The starting design is a 94-residue minibinder that lays a sheet of β-strands against a helix and the neighboring loops and strands of its target, a DksA C4-type domain-containing protein from Amycolatopsis. All structures and binding changes described here come from computation, and none has been measured in the lab.

Target sequence: MGNVIHAEPTDLLAVIRLRRGVVGECRRVSHLVPLPAEGPIPMQLTALCGEIILPSDAEVLNRIGGMPCEACLARQARREYRALR

Starting design: GPDDDEEIVIVLVKILDKNNKIIEGWGVIYMPDMEPVYFTLPADYKKALDVINKALKKMFKGKKVKLEKDKNGEPYVIVDGKKIPAKKVIININ

Co-folded model of the target and the binder:
């Protein structure tokens, strides 16, 4: 099913990592997470890779803290490629 | 048409400080049916170009690869003499 056509308010892209203690340190990767530009923060955050993150478990980063989530990067790149068509 | 739309996407995610200075970043090179190549992006422009060129060489398994710009500043990649259009997408995180 093609579902990329629905218009949304402008999203912000945030870097989010799970807080210390939620997962092991080698699994604390930095995700790319679209957040709504307007309105309340959703009860669940969904990273580009599909990881579901509860806001209470989230640490919003303004610096890279740990390794990047490769799946998030790959998904962003695929989105950009599809947008060229 | 199939096969006539080869294009490479280079996504750079740059983390900026409060003065909009680049702290560090990540990158990915994507092309359909190829393994994506991931890399960390240094803040220095010349070092960043070197990293991107090395990642392109990794994607094409040692073929002669060079990232160039045309007269309008649009990027393309030469792979063993063949021009493949490229699109560089920059995402700034502040």
């Amino acid at each position: 099913m093609g579902n990329v056509i629905h218009a949304e308010p402008t999203d912000l892209l945030a870097v989010i990592r799970l807080r210390r203690g939620v997962v092991g340190e080698c699994r604390r990767v930095s995700h790319l997470v679209p957040l709504p530009a307007e309105g309340p923060i959703p009860m669940q955050l969904t990273a580009l890779c599909g990881e579901i993150i509860l806001p209470s478990d989230a640490e919003v980063l303004n610096r890279i803290g740990g390794m990047p989530c490769e799946a998030c990067l790959a998904r962003q790149a695929r989105r950009e490629y599809r947008a060229l068509r | 048409g199939p096969d006539d739309d080869e294009e490479i996407v280079i996504v750079l995610v740059k983390i900026l400080d409060k003065n909009n200075k680049i702290i560090e970043g990540w990158g990915v090179i994507y092309m359909p049916d190829m393994e994506p190549v991931y890399f960390t992006l240094p803040a220095d422009y010349k070092k960043a170009l070197d990293v991107i060129n090395k990642a392109l060489k990794k994607m094409f398994k040692g073929k002669k690869v060079k990232l160039e710009k045309d007269k309008n500043g649009e990027p393309y990649v030469i792979v063993d003499g063949k021009k493949i259009p490229a699109k560089k997408v920059i995402i700034n995180i502040n």

Binder residues V9, V11, V28, Y30 and Y38 line the target helix between E70 and Y81, and binder E7 meets it farther along at L84. Binder W26 lies among target S30, I64, P68 and L73, while binder I15 rests on the target loop at R63 and I64. Binder I91 and I93 reach the target strand around L13. Each round edits the template, meaning the best design so far.

In round 1, is G27P a neutral change as far as binding goes? No, it is predicted to be highly detrimental. Binder G27, in the second strand, only grazes target L73, and the proline variant cannot be placed reliably on the target. Proline restricts the backbone and lacks an amide hydrogen, so it probably distorts the strand carrying binder W26 and V28.

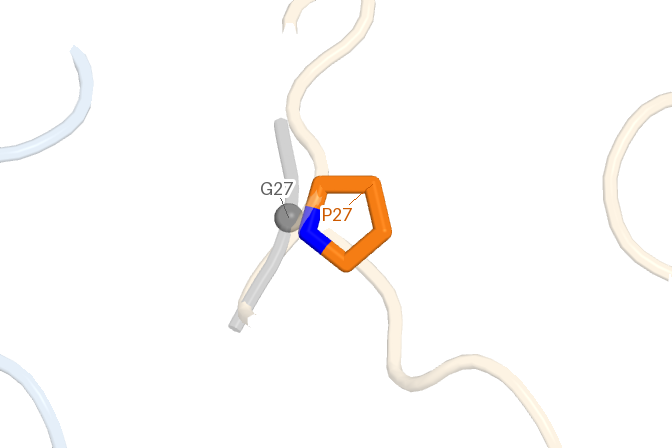
The G27P edit, with no target residue near enough to draw; close-ups show old side chains in gray, new ones in orange and target residues in blue. Only one of the repeated predictions is pictured each time, with dashes for its possible hydrogen bonds; the description keeps to bonds found in a majority of the models.

Does E7N, in round 2, improve recognition of the target? Yes, predicted recognition improves greatly, and this variant becomes the template. Both side chains rest on target L84 from a binder loop. Elsewhere, binder V9 gains contact with target E80, and binder W26 loses target L73. Shedding a negative charge from an acidic stretch of the binder may help, but the contacts do not explain so large a gain.

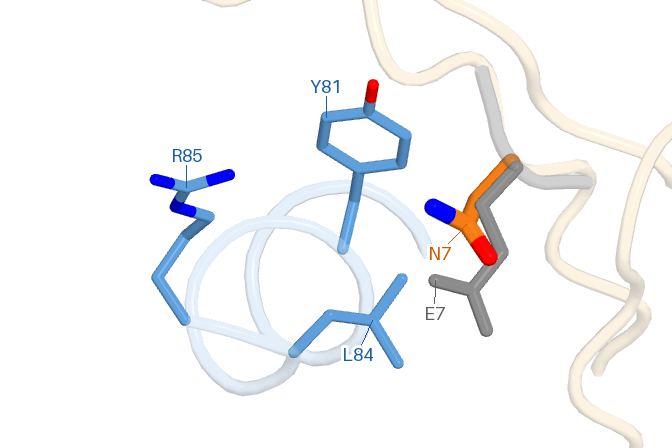
E7N beside target Y81, L84 and R85.

Do E24Y and Y30V together make a better or a worse binder in round 3? A much worse one, by prediction. In the template, binder E24 touches target I64, and binder Y30 spans target A77, R78 and Y81. The variant finds no convincing fit. Valine may be too short to cover that part of the helix, though the two edits cannot be judged separately here.

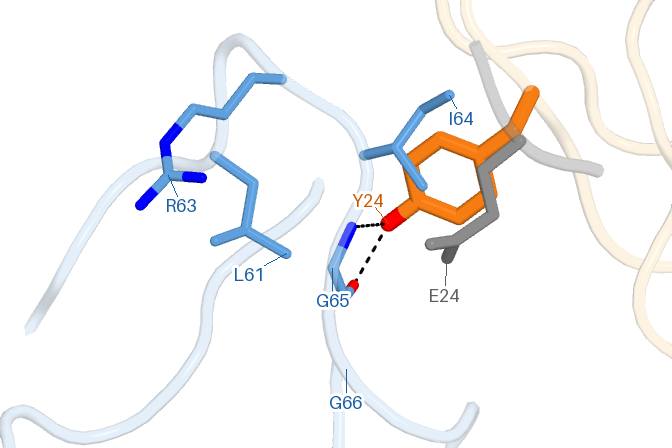
E24Y with target L61, R63, I64, G65 and G66.

Does the Y38F variant of round 4 enhance binding? No, modelled binding is essentially unaltered, and the template keeps Y38. Either ring reaches from the binder's third strand to target E70, L73 and A74, which suggests that the hydroxyl adds little.

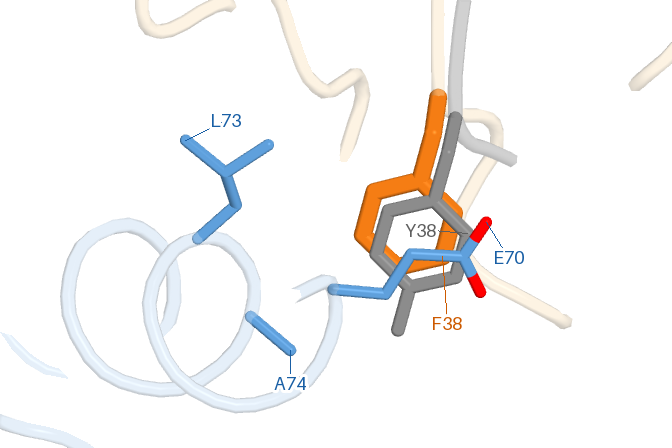
Y38F against target E70, L73 and A74.

How does V9G rate for affinity in round 5: positive, negative or null? The prediction is strongly negative. Binder V9, in the first strand, sits against target E80 and Y81, and with glycine no dependable complex emerges. The edit removes a nonpolar side chain and makes the strand more flexible, and either effect could be responsible.

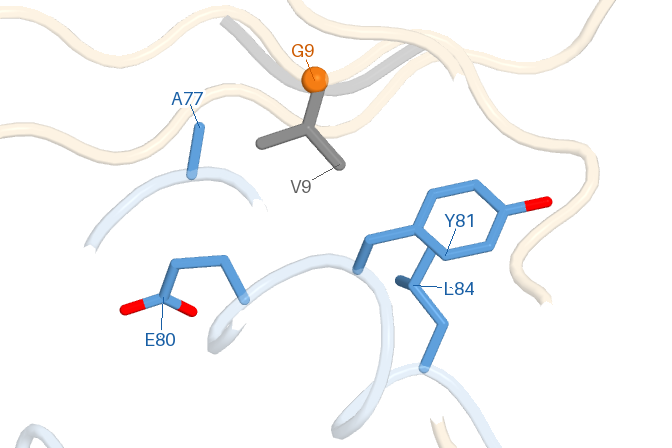
V9G overlaid on the template's pose, with target A77, E80, Y81 and L84.

In round 6, can the Y30F variant out-bind the template? No, the prediction is a tie, so Y30 stays. Phenylalanine keeps the second strand's contacts with target A77, R78 and Y81, and binder D5 adds a backbone hydrogen bond to target Y81 without evident benefit. This hydroxyl also looks dispensable.

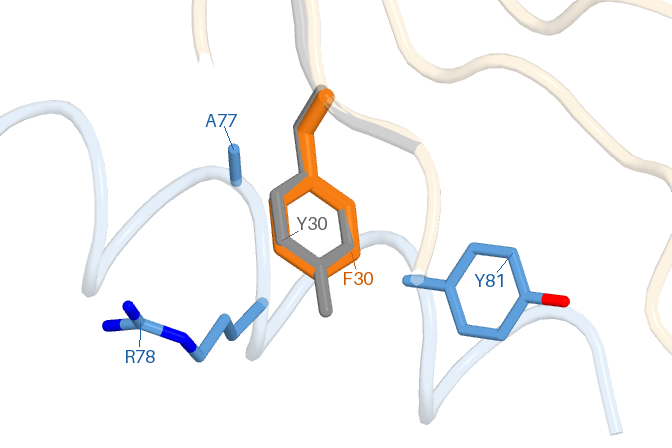
Y30F against target A77, R78 and Y81.

Is Y30I, in round 7, neutral for binding? No, it is computed to be very harmful. The ring that covers target A77, R78 and Y81 is gone, and the binder's placement becomes uncertain. Since phenylalanine serves here and isoleucine does not, the site seems to need the reach and flat face of an aromatic ring as well as hydrophobicity.

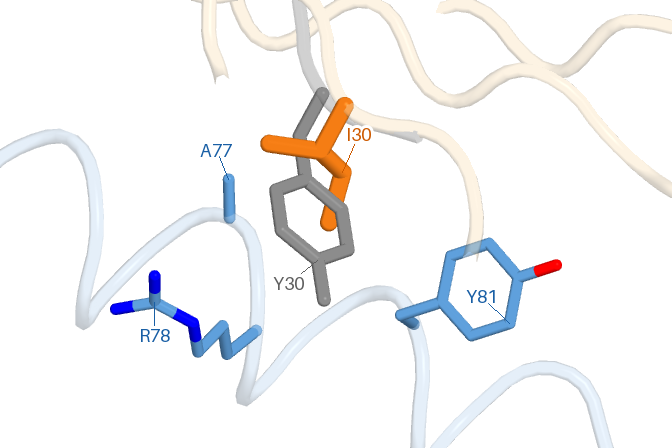
Y30I with target A77, R78 and Y81.

Does I15N confer better recognition in round 8? Yes, modelled recognition improves, and I15N joins E7N in the template. Isoleucine, in the binder's first strand, only leans on target R63. Asparagine touches target R63 and I64 and hydrogen-bonds to the backbone of target N62 and I64, while binder I93 also gains contact with target I64. A small amide plausibly suits this loop because it satisfies exposed backbone groups, which a hydrocarbon cannot do.

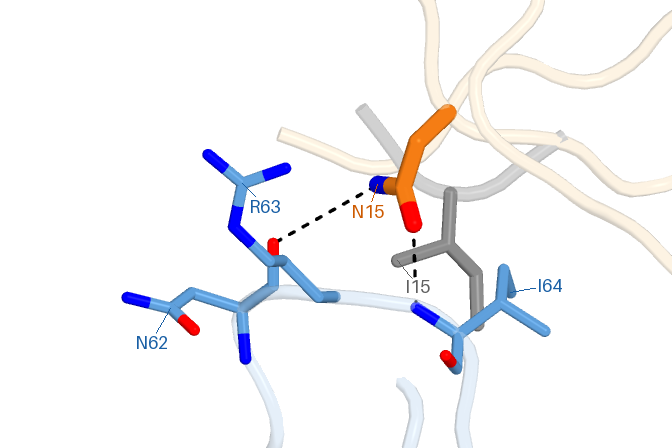
I15N beside target N62, R63 and I64.

Would you expect N15K, in round 9, to make a better or a worse binder? A worse one is predicted, so N15 remains. Lysine lies along target N62, R63 and I64 and keeps the hydrogen bond to the N62 backbone, but loses the one to I64. That loss, perhaps with the positive charge now near target R63, may account for the decline.

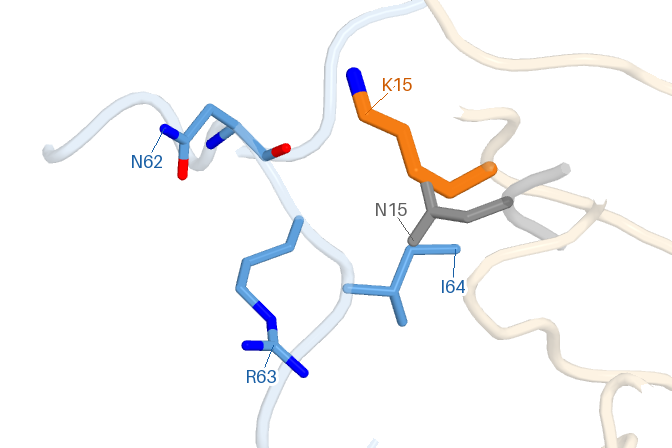
N15K beside target N62, R63 and I64.

In round 10, does the variant with I93V and N94I enhance binding? No, computed binding hardly moves, and neither edit is kept. In the binder's tail, V93 touches target V15 and I64 just as isoleucine does. Binder position 94 goes from brushing target N62 to contacting target L12 and A14, with a hydrogen bond between its backbone and that of target L13. Losses may offset this: binder N15 gives up its bond to target N62, and binder I91 its contact with target L13.

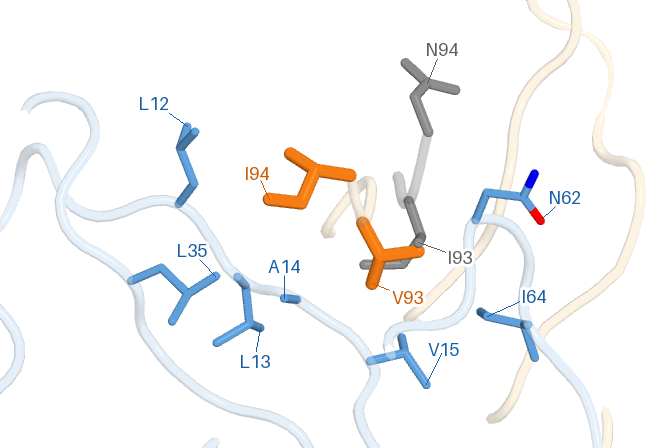
I93V and N94I with target residues including L12, L13, A14, V15 and I64.

Is I91V positive, negative or null for affinity in round 11? Null, according to the prediction, and the template is unchanged. Binder I91, in the sixth strand, rests on target L13 and Q76, which the shorter valine scarcely reaches. Those contacts appear to contribute little.

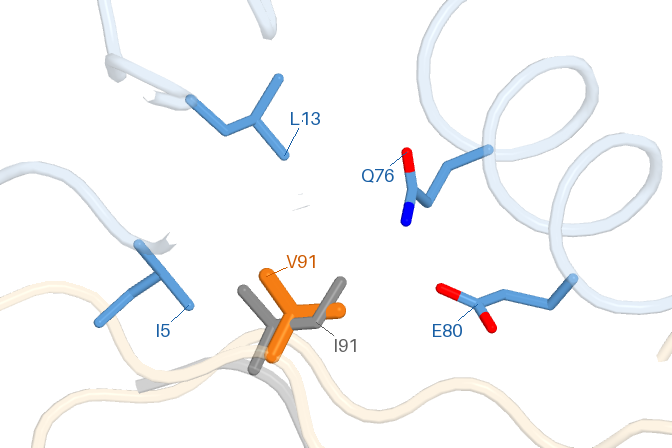
I91V with target I5, L13, Q76 and E80.

Can the round 12 variant, V11E with E24K, out-bind the template? No, it is predicted to fall far short. Binder V11 ordinarily sits on target A77 and E80, and binder E24 on target I64, but the variant has no well-defined binding position. Burying a carboxylate beside target E80 could be costly, although the charge reversal at binder position 24 may also contribute.

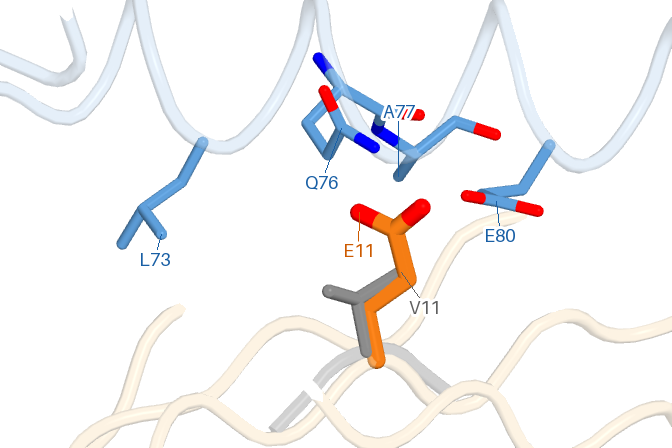
V11E overlaid on the template's pose, with target L73, Q76, A77 and E80.

In round 13, is Y30I neutral now that the template carries N15? No, it is again predicted to be severely detrimental. Without the ring on target A77, R78 and Y81, no trustworthy arrangement appears. The added hydrogen bonds at the target loop apparently cannot make up for poor coverage of the helix.

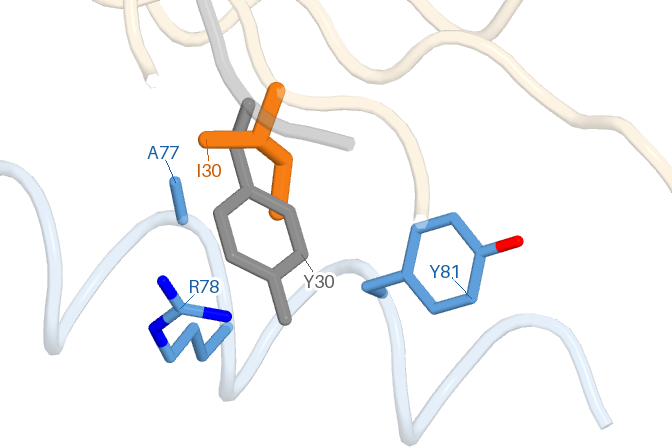
Y30I facing target A77, R78 and Y81.

Does Y38R improve recognition in round 14? No, predicted recognition worsens sharply. Arginine might seem a natural partner for target E70, but the tyrosine also covers target L73 and A74, and the variant cannot be positioned with confidence. Given that phenylalanine is tolerated, this patch probably prefers a nonpolar ring to a flexible, charged chain.

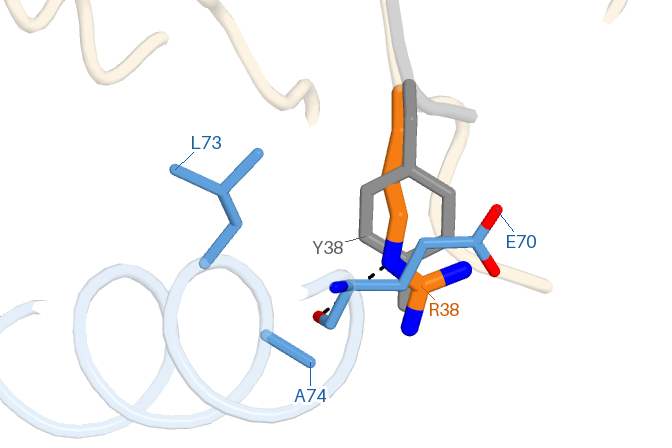
Y38R with target E70, L73 and A74.

Do Y38F and I93V, combined in round 15, give a better or a worse binder? Neither; predicted binding stays comparable, and the template stands. Binder F38 retains target E70, L73 and A74, and binder V93 retains target V15 and I64. Binder N15 loses its hydrogen bond to the backbone of target N62, which suggests that this bond is not essential.

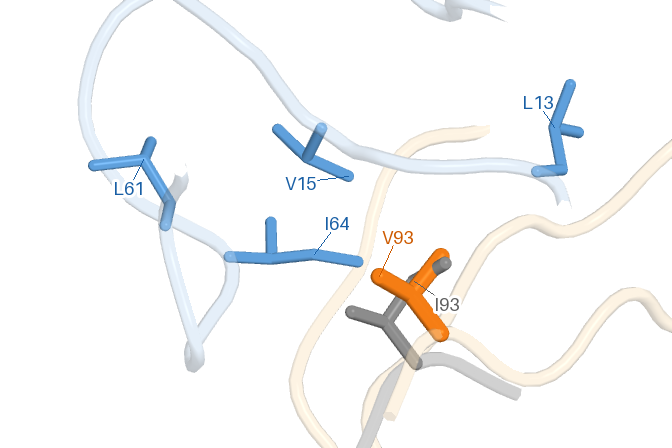
I93V with target L13, V15, L61 and I64.

Does the round 16 variant, N15R with Y30F, enhance binding? No, it greatly reduces modelled binding. Binder F30 keeps the tyrosine's contacts. Binder R15 still touches target R63 and I64, but forfeits the backbone hydrogen bonds and brings its positive charge close to R63. A new salt bridge from binder E24 to target R63 does not rescue the variant. Because Y30F alone is neutral on an earlier template, arginine is the likelier cause, in keeping with the lysine result.

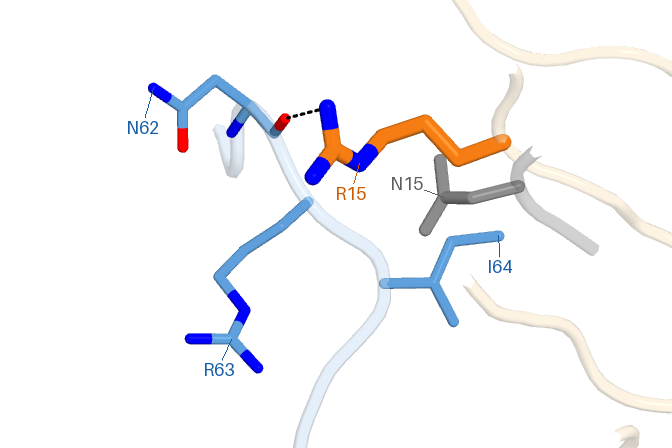
N15R beside target N62, R63 and I64.

How do N7F and I23D together rate for affinity in round 17? Positive, by prediction, and both enter the template. Binder N7 touches target Y81 and L84; phenylalanine keeps both, extends to target R85 and makes a backbone hydrogen bond to Y81. In the binder's second strand, D23 turns a simple contact with target R63 into a salt bridge. Binder W26 also regains target L73, and binder V28 picks up target A77. Broader packing and charge pairing could each help, but neither edit is tried alone.

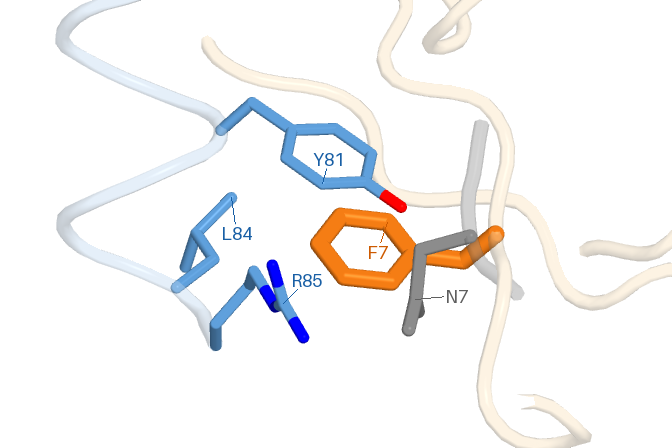
N7F beside target Y81, L84 and R85.

In round 18, can the V13I variant out-bind the template? No, they are predicted to tie, and V13 stays. From the binder's first strand, both side chains only skim target L32, I64 and L73, so the extra carbon seems to fill little space. A new contact between binder I91 and target E80 brings no clear advantage.

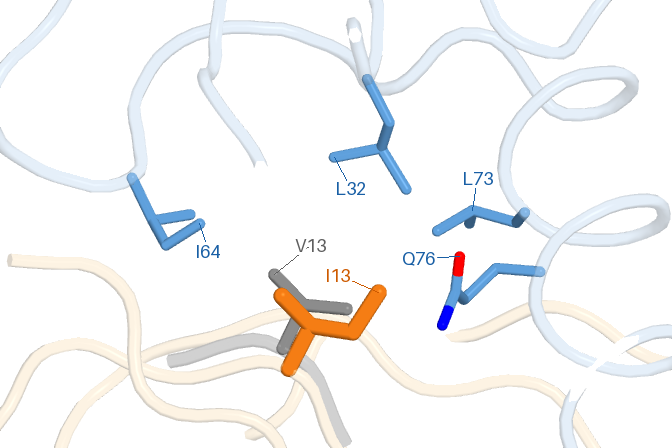
V13I with target L32, I64, L73 and Q76.

The best design overall comes from round 17. It differs from the start by E7F, I15N and I23D, ranks far above it in predicted binding and has a confidently modelled interface.

Final design: GPDDDEFIVIVLVKNLDKNNKIDEGWGVIYMPDMEPVYFTLPADYKKALDVINKALKKMFKGKKVKLEKDKNGEPYVIVDGKKIPAKKVIININ

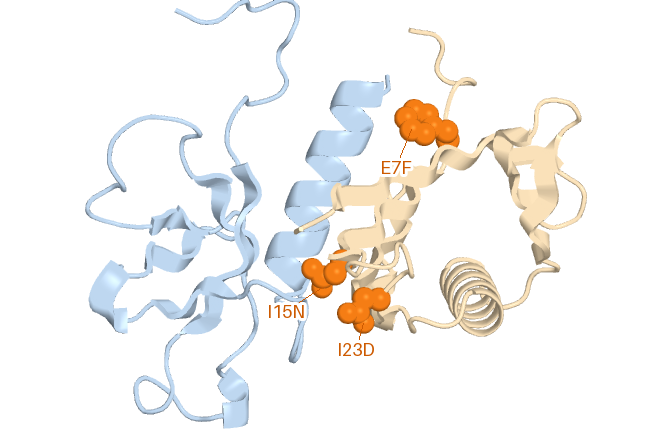
The whole final complex, with the target in pale blue, the binder in pale orange and the side chains changed by E7F, I15N and I23D as orange spheres.

Along the target helix, the predictions favor a largely nonpolar binder face with aromatic rings at positions 30 and 38, where tyrosine and phenylalanine serve about equally well. Binder valines 9, 11 and 28 complete that face, and W26 bridges to the adjoining target loop. At binder position 7, near target L84, asparagine is favored over glutamate, and phenylalanine does well in company with D23.

At the target loop, the predictions favor polar partners: asparagine at binder position 15, bonding to the backbone of target I64, and possibly aspartate at 23, pairing with target R63. Binder positions 13, 91 and 93 accept either valine or isoleucine. The predictions argue against positive charge at binder positions 15 and 38, isoleucine in place of the ring at 30, and strand edits such as glycine at 9 or proline at 27. They also disfavor V11E with E24K and E24Y with Y30V, though these are known only as pairs.